# Minibinder mutants against tubulin-specific chaperone A

The target was tubulin-specific chaperone A from Parachela, possibly a single domain of it.

Target sequence: MADPRLRNLKVKTGVVKRLYREKISYEKELEKERQKLTSMRQKGEDEYRVKKQEEVVQECLMMIPNCKIRLNNSWTDLKTSVEAEPGFSNTEEYQEAKKVLNEVEPNLR

Starting binder sequence: SRAKVEVLLEEVKRRYERLRRKVLDPVEALADGEPLPEDERRELEEKVQAFRQALEELRRELEAVEAEAQQ

Predicted complex (target, then binder):
Amino acid sequence: MADPRLRNLKVKTGVVKRLYREKISYEKELEKERQKLTSMRQKGEDEYRVKKQEEVVQECLMMIPNCKIRLNNSWTDLKTSVEAEPGFSNTEEYQEAKKVLNEVEPNLR
Amino acid sequence: SRAKVEVLLEEVKRRYERLRRKVLDPVEALADGEPLPEDERRELEEKVQAFRQALEELRRELEAVEAEAQQ
């Protein structure tokens, strides 16, 4: 039976990874939808289509700050758990947690 | 009318892609028998509902187009 603390590290690592992927996906979605809006304006597309595309871009913009807050909170929680358990440093769960913390840290800003 | 249907179809596609990602990301954890955290499960439910609503709007618009064509 796996140690509950190692299972907890694995679960928290998964949360961080999923939030990180989600934030990246919304950022890519925003870039795509902004490029689409620019193209539509340059082609002179009708006002109804342009207005609807503006709303799409605005929705993407609103979703990213929430993702940032949740990612930051989950990253901090995982980091705290890793620092509390140095005795697990040779386990796969601990090493994966450290890897994810390092990978995600630049995206927190 | 055509512009409105095309906009609604694009909305369905957007909601589908968001739902697809939300379903696929936790597959490994679920396969290991780990339950989704409550907030992640709630978000999945919200994306399911958004997709359903986009489909319903499209369906209603198609019905409106059909009714208009019969006048």

All structures and effects on binding came from computational prediction, and none was measured.

## The binder's helices and connecting loop

The first mutant changed binder glutamate 10 to arginine and glutamate 40 to serine, and its predicted binding was much weaker than that of the starting design, the initial reference. Glu10 had formed a salt bridge with target Lys36, while Glu40 had lain against target Arg18 and paired with its charge. The mutant could not be placed reliably. Removing acids that faced basic residues was a plausible cause.

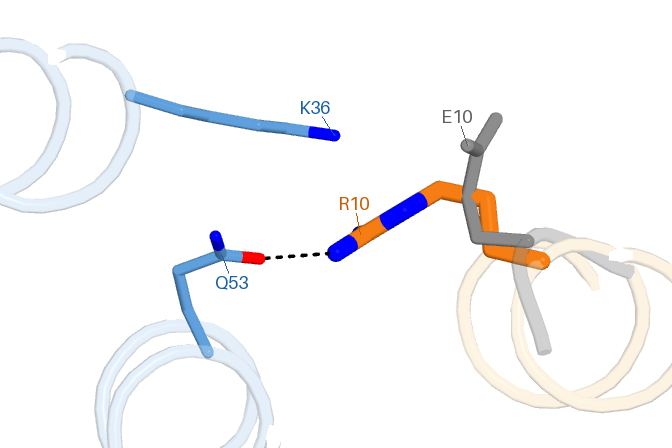
Binder glutamate 10 to arginine near target Lys36 and Gln53, with the old side chain gray, the new one orange and target residues blue. Only one of the repeated predictions is pictured each time, with dashes for its possible hydrogen bonds; only those that persist from model to model count as bonds in the text.

Swapping alanine 3 to isoleucine and aspartate 25 to asparagine was predicted to strengthen binding. In the binder's first helix, Ala3 had reached only target Arg49, whereas the larger Ile3 also met Asp46 and Tyr48. Asn25 stayed against target Arg18 and added hydrogen bonds to that residue's backbone and to target Arg21, probably because an amide can donate as well as accept. Binder Ala29 and Leu30 also engaged target Arg18. Either swap could have driven the gain, and both were carried forward in the new reference.

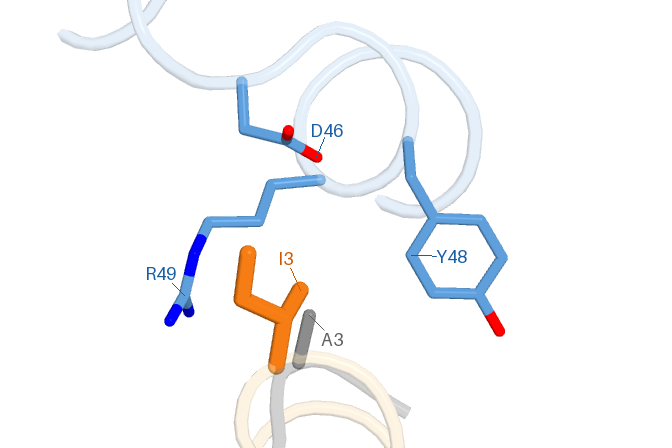
Binder alanine 3 to isoleucine beside target Asp46, Tyr48 and Arg49.

With valine 7 to isoleucine and glutamate 34 to arginine, predicted binding was far weaker. Val7 had rested against target Tyr48 and Lys52, and Glu34, in the binder's loop, had touched target Val11 and paired with target Arg18. No dependable complex emerged, so crowding at position 7 and repulsion at position 34 remained conjectures.

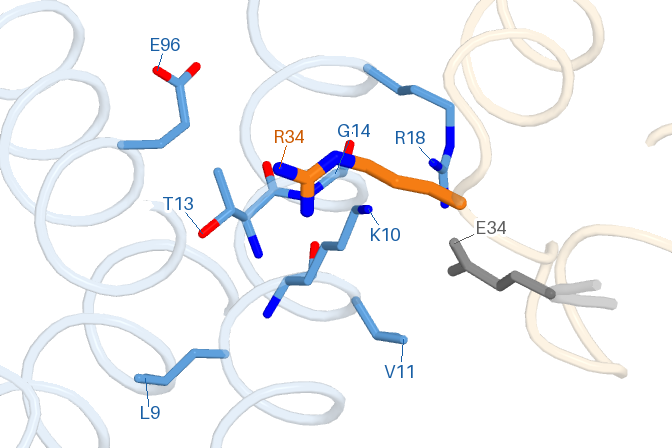
Binder glutamate 34 to arginine, overlaid on the reference pose near target Lys10, Val11 and Arg18.

## Around target Arg18, Ser25 and Glu29

Arginine 21 to phenylalanine, combined with leucine 30 to aspartate, weakened predicted binding greatly. Binder Phe21 gave up a salt bridge to target Glu29 but lay across target Arg21, Glu22 and Ser25. Asp30 did not keep the leucine's contact with target Arg18. The binder moved, and its Asn25 lost the hydrogen bond to the target backbone. Since the ring found partners, the loss of Leu30 was a possible explanation.

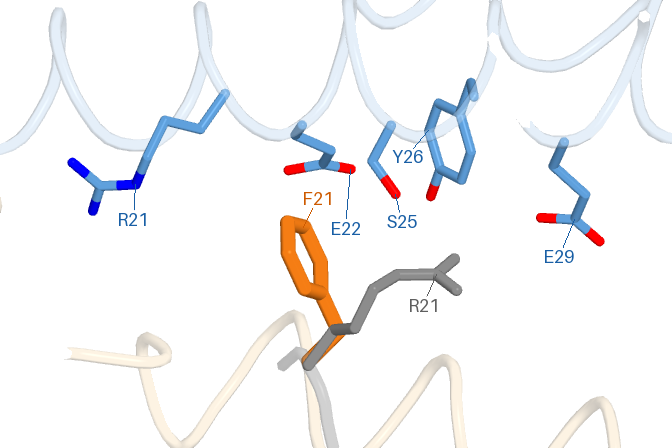
Binder arginine 21 to phenylalanine beside target Arg21, Glu22, Ser25 and Glu29.

Predicted binding was weaker for arginine 21 to glutamine with asparagine 25 to tyrosine. Gln21 hydrogen-bonded to target Ser25 but no longer paired with target Glu29. Tyr25 leaned on target Arg18 and Arg21 without the asparagine's hydrogen bonds, and binder Ala29 and Leu30 left target Arg18. Added bulk apparently did not make up for the lost interactions.

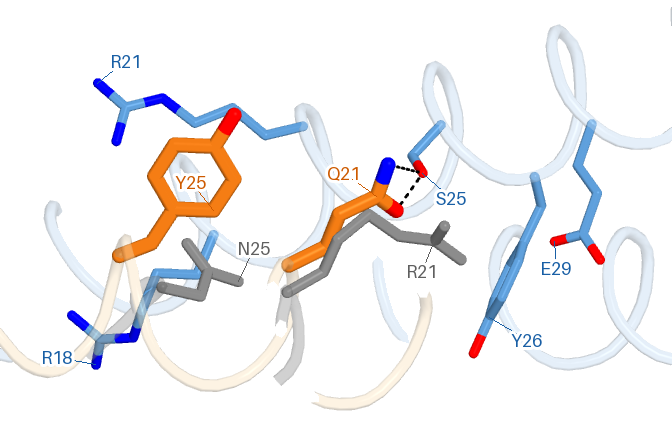
Binder arginine 21 to glutamine and asparagine 25 to tyrosine, with target Arg18, Arg21, Ser25 and Glu29.

The mutant carrying arginine 18 to glycine and glutamate 40 to tyrosine was predicted to bind much more weakly. Binder Arg18 had touched target Tyr26 and formed salt bridges with Glu29 and Glu59, while Glu40 had paired with the target's own Arg18. Neither replacement kept a stable contact, and the binder changed position. Glycine may also have loosened the first helix.

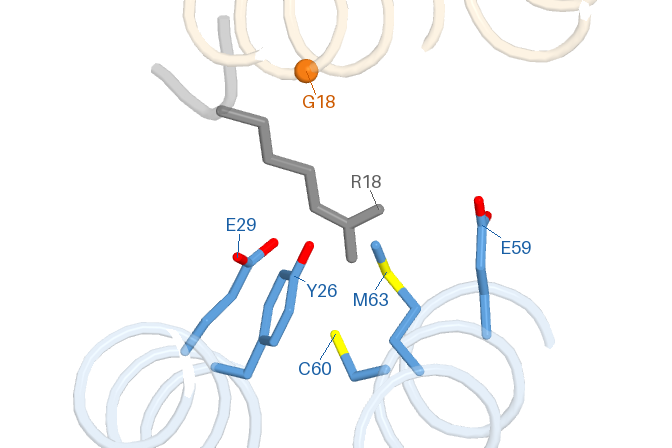
Binder arginine 18 to glycine near target Tyr26, Glu29 and Glu59.

Changing asparagine 25 to glutamate and glutamate 34 to tyrosine gave weaker predicted binding. Glu25 lost the amide's hydrogen bonds and brought a negative charge near target Glu22. Tyr34 settled against target Lys10, Thr13, Gly14 and Lys17, hydrogen-bonding to Lys17 and Glu96. However, the binder repositioned, and its Arg15 separated from target Glu59. The new loop contacts seemed not to offset the losses along the helix.

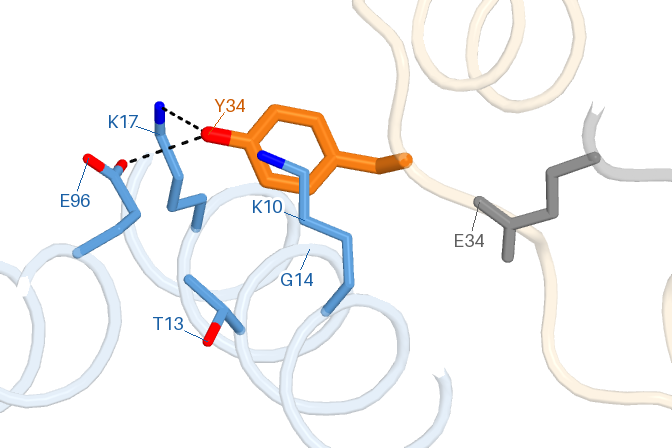
Binder glutamate 34 to tyrosine near target Lys10, Lys17 and Glu96, with the old binder overlaid on the new pose.

Asparagine 25 to histidine with glutamate 43 to isoleucine was predicted to weaken binding sharply. His25 only grazed target Arg21 and made none of the asparagine's hydrogen bonds. In the second helix, Ile43 escaped the like charge of target Glu22 but forfeited a salt bridge to target Arg70. The binder was displaced, and either loss could have contributed.

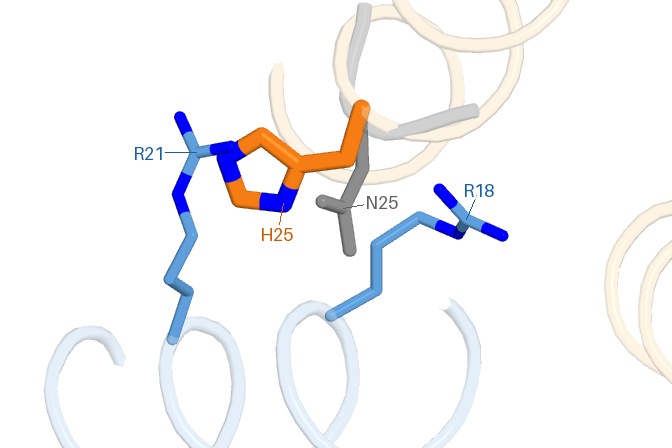
Binder asparagine 25 to histidine beside target Arg18 and Arg21.

For arginine 21 to histidine together with glutamate 28 to tryptophan, predicted binding was weaker. Binder Arg21 had touched target Ser25 and paired with target Glu29, and binder Glu28 had paired with target Arg21. Neither new ring engaged the target consistently, so the mutant appeared to surrender salt bridges for little return.

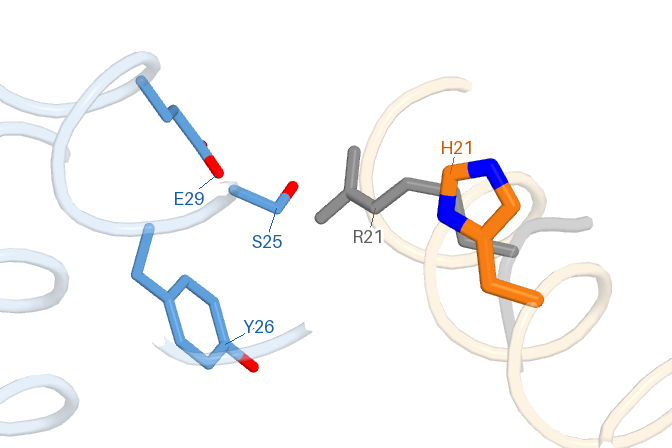
Binder arginine 21 to histidine near target Ser25, Tyr26 and Glu29.

## Along the first helix and toward target Arg70

Shortening isoleucine 3 to valine and glutamate 6 to aspartate left predicted binding essentially unchanged, and neither swap was kept. Val3 still met target Tyr48 and Arg49, though not Asp46, and Asp6 preserved the salt bridge to Arg49. This end of the helix seemed to tolerate shorter side chains of the same chemistry.

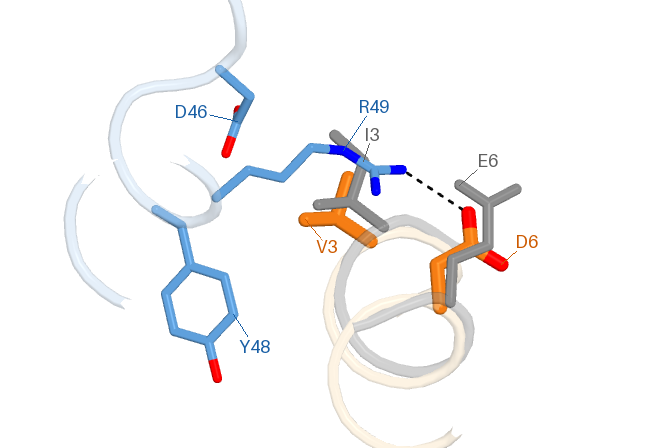
Binder isoleucine 3 to valine and glutamate 6 to aspartate, with target Asp46, Tyr48 and Arg49.

Arginine 14 to leucine plus alanine 31 to isoleucine made predicted binding much weaker. Binder Arg14 had linked target Glu29 and Glu59 while resting on Val56, and Ala31 had touched target Lys10. The mutant's placement was uncertain. Leucine could not have neutralized that acidic patch, although added bulk at position 31 may also have mattered.

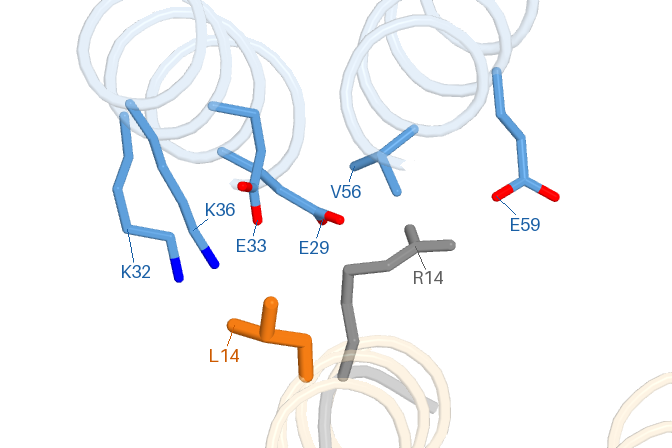
Binder arginine 14 to leucine, overlaid on the reference pose near target Glu29, Val56 and Glu59.

Predicted binding was also far weaker after swapping glutamate 28 to isoleucine and glutamate 43 to leucine. These acids had paired with target Arg21 and Arg70, respectively. No trustworthy arrangement was obtained, but hydrocarbon side chains were presumably poor substitutes opposite these positive charges.

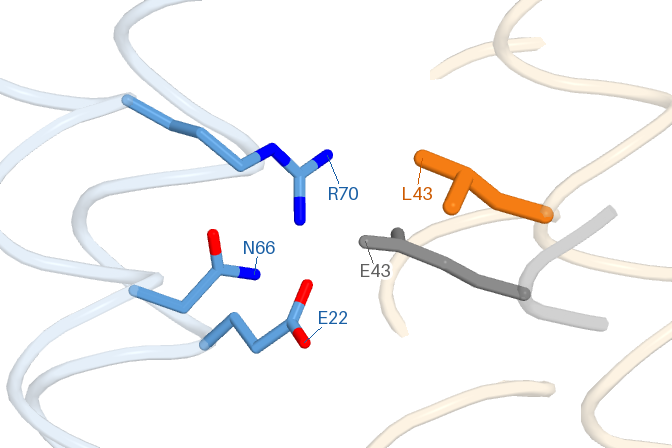
Binder glutamate 43 to leucine, overlaid on the reference pose near target Glu22, Asn66 and Arg70.

With arginine 18 to histidine and arginine 21 to phenylalanine, predicted binding was stronger. His18 lay against target Glu29 and hydrogen-bonded to it, replacing the arginine's salt bridges and its contact with target Tyr26. Phe21 again spread over target Arg21, Glu22 and Ser25. Binder Asp32 gained a salt bridge to target Lys10, while binder Glu28 lost its pairing with target Arg21. With binder Arg14 still serving the acidic patch, close-fitting rings may have been worth more than additional positive charge. Phe21 had fared very differently alongside Asp30, so its effect could not be judged apart from its partner. Both swaps entered the new reference.

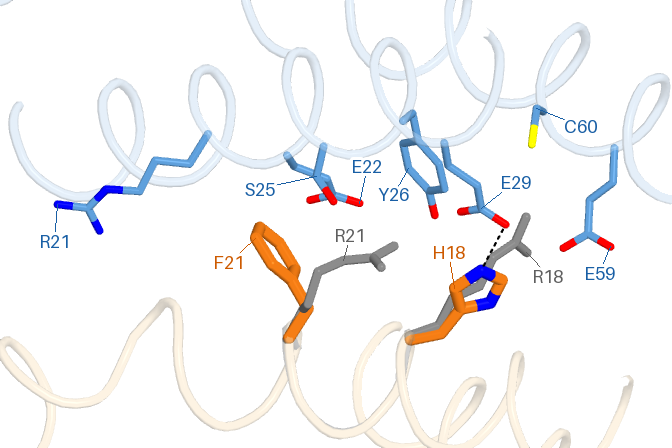
Binder arginine 18 to histidine and arginine 21 to phenylalanine, with target Arg21, Glu22, Ser25 and Glu29.

## The second helix and the interface edges

Glutamate 40 to aspartate with glutamate 43 to glutamine was predicted to weaken binding. Asp40 retained both the contact and the salt bridge with target Arg18. Gln43 still touched target Arg70 but had no charge to pair with it, making this the more evident loss, although the swap was not tested alone.

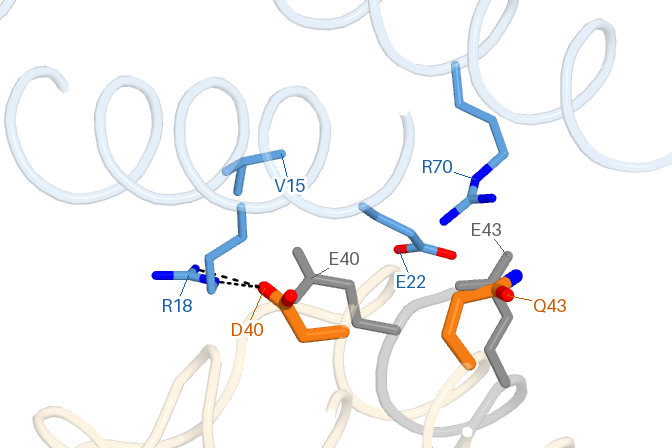
Binder glutamate 40 to aspartate and glutamate 43 to glutamine, with target Arg18, Glu22 and Arg70.

Replacing isoleucine 3 with glutamate and aspartate 32 with tryptophan made predicted binding far weaker. Glu3 exchanged close contact with target Asp46 and Arg49 for a probably repulsive approach to Asp46. Trp32 merely brushed target Lys10, where aspartate had formed a salt bridge. Binder Asp39 also parted from target Arg70.

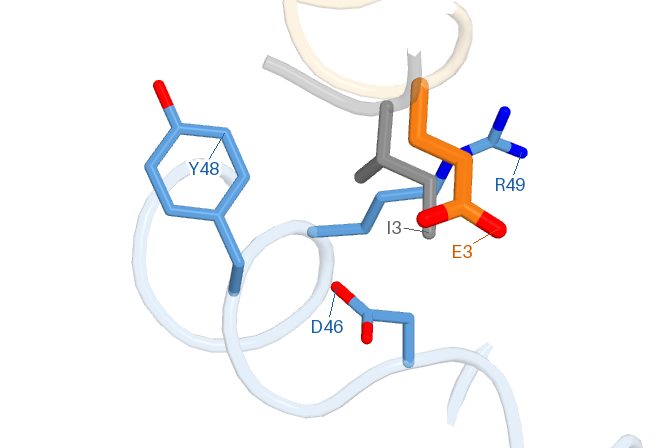
Binder isoleucine 3 to glutamate beside target Asp46, Tyr48 and Arg49.

Predicted binding hardly changed with glutamate 6 to leucine and alanine 29 to serine, and the reference was retained. Leu6 lost the salt bridge to target Arg49, while Ser29 turned a marginal contact with target Arg18 into a hydrogen bond. Binder Asp32 and Asp39 also lost their salt bridges. The gain may have balanced the losses, or each may have mattered little.

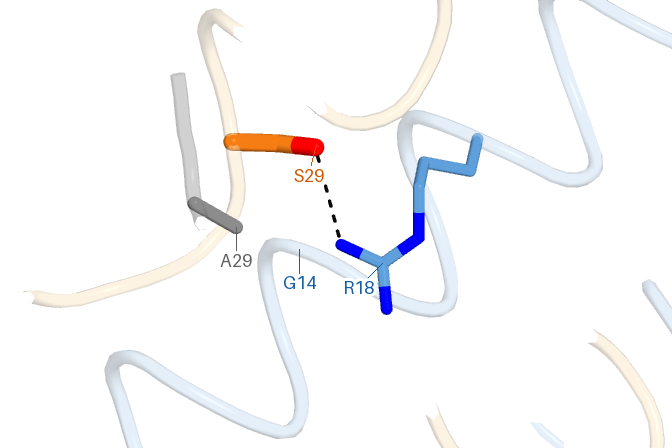
Binder alanine 29 to serine near target Gly14 and Arg18.

The mutant with glutamate 6 to threonine and glutamate 43 to proline had weaker predicted binding. Thr6 scarcely reached target Arg49, and Pro43 lost target Arg70. The hydrogen bonds from binder Asn25 to target Arg21 and from binder Lys47 to target Tyr26 were disrupted too. Because the preceding mutant had tolerated losing Glu6, position 43 was the likelier cause, through lost charge or helix distortion.

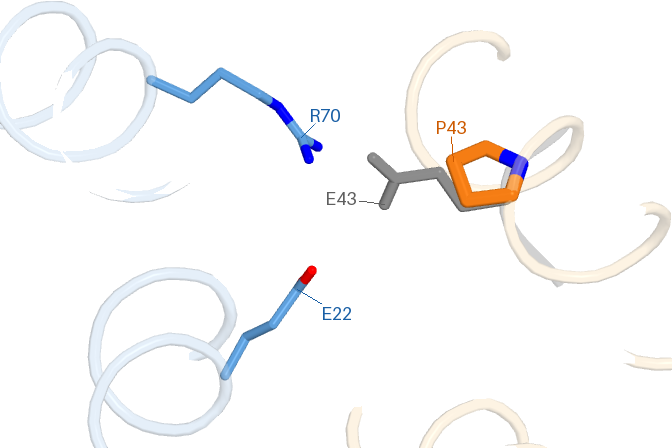
Binder glutamate 43 to proline near target Glu22 and Arg70.

Aspartate 39 to proline with lysine 47 to glutamate was predicted to leave binding about the same and was not adopted. Pro39 gave up a salt bridge to target Arg70, and Glu47 made only faint contact with target Tyr26 in place of a hydrogen bond. Those interactions appeared dispensable, perhaps because binder Glu43 remained available to target Arg70 and binder Lys22 no longer sat near that like charge.

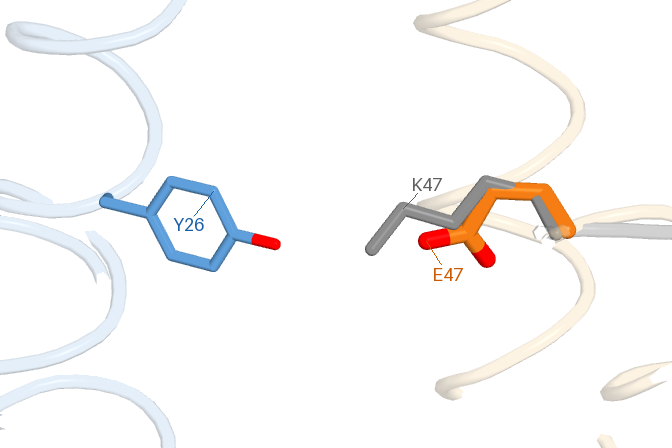
Binder lysine 47 to glutamate beside target Tyr26.

Asparagine 25 to tyrosine combined with glutamate 43 to alanine was predicted to weaken binding severely. Tyr25 again rested on target Arg18 and Arg21 without hydrogen bonds. Ala43 hardly reached target Arg70, which also lost its salt bridge with binder Asp39. The mutant thus seemed to sacrifice both the amide's bonding and the charge pairing at target Arg70.

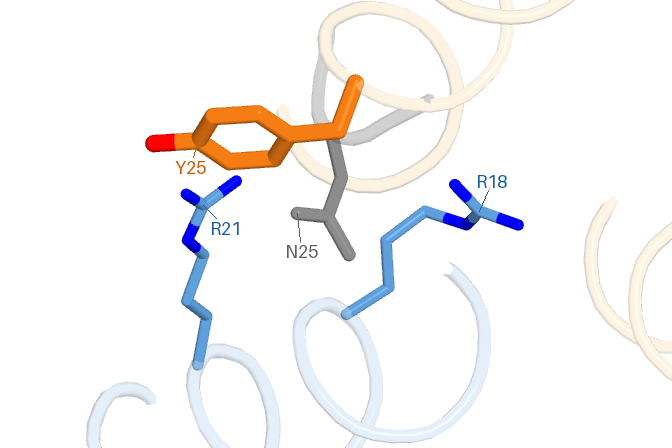
Binder asparagine 25 to tyrosine beside target Arg18 and Arg21.

## The whole interface

The best design differed from the start by Ile3, His18, Phe21 and Asn25. Its predicted binding was stronger than that of the starting design, and its interface was modelled with confidence.

Final binder sequence: SRIKVEVLLEEVKRRYEHLRFKVLNPVEALADGEPLPEDERRELEEKVQAFRQALEELRRELEAVEAEAQQ

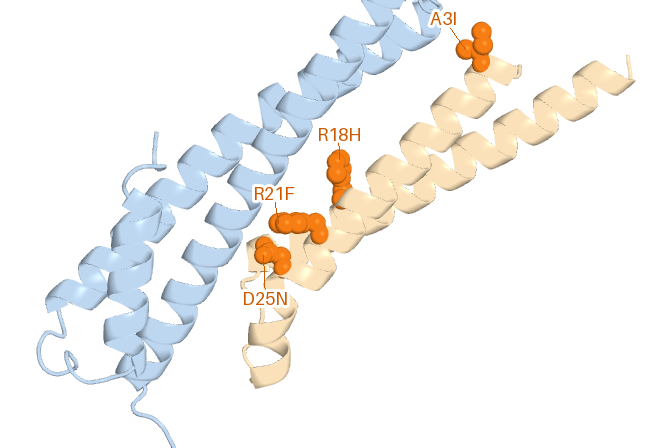
The final complex, with the target pale blue, the binder pale orange and side chains that differ from the start as orange spheres.

Because swaps always came in pairs, preferences at single positions were inferences. Along the binder's first helix, the predictions favored a branched hydrophobic residue at position 3 near target Arg49, valine at 7 against target Tyr48 and Lys52, and arginine at 14 between target Glu29 and Glu59. They favored histidine at 18 against target Glu29, together with phenylalanine at 21 over target Arg21, Glu22 and Ser25. At position 25 they preferred asparagine, which hydrogen-bonded to target Arg21 and the backbone of target Arg18; every mutant that replaced it with a larger residue fared worse.

On the second helix, the predictions favored glutamates at 40 and 43, facing target Arg18 and Arg70. Positions 6, 29, 39 and 47 appeared more forgiving. The changes to avoid, according to the predictions, were an acid at binder position 3 or 30, glycine at 18, loss of the positive charge at 14, and basic or bulky uncharged replacements for the acids at 10, 28, 32 and 34.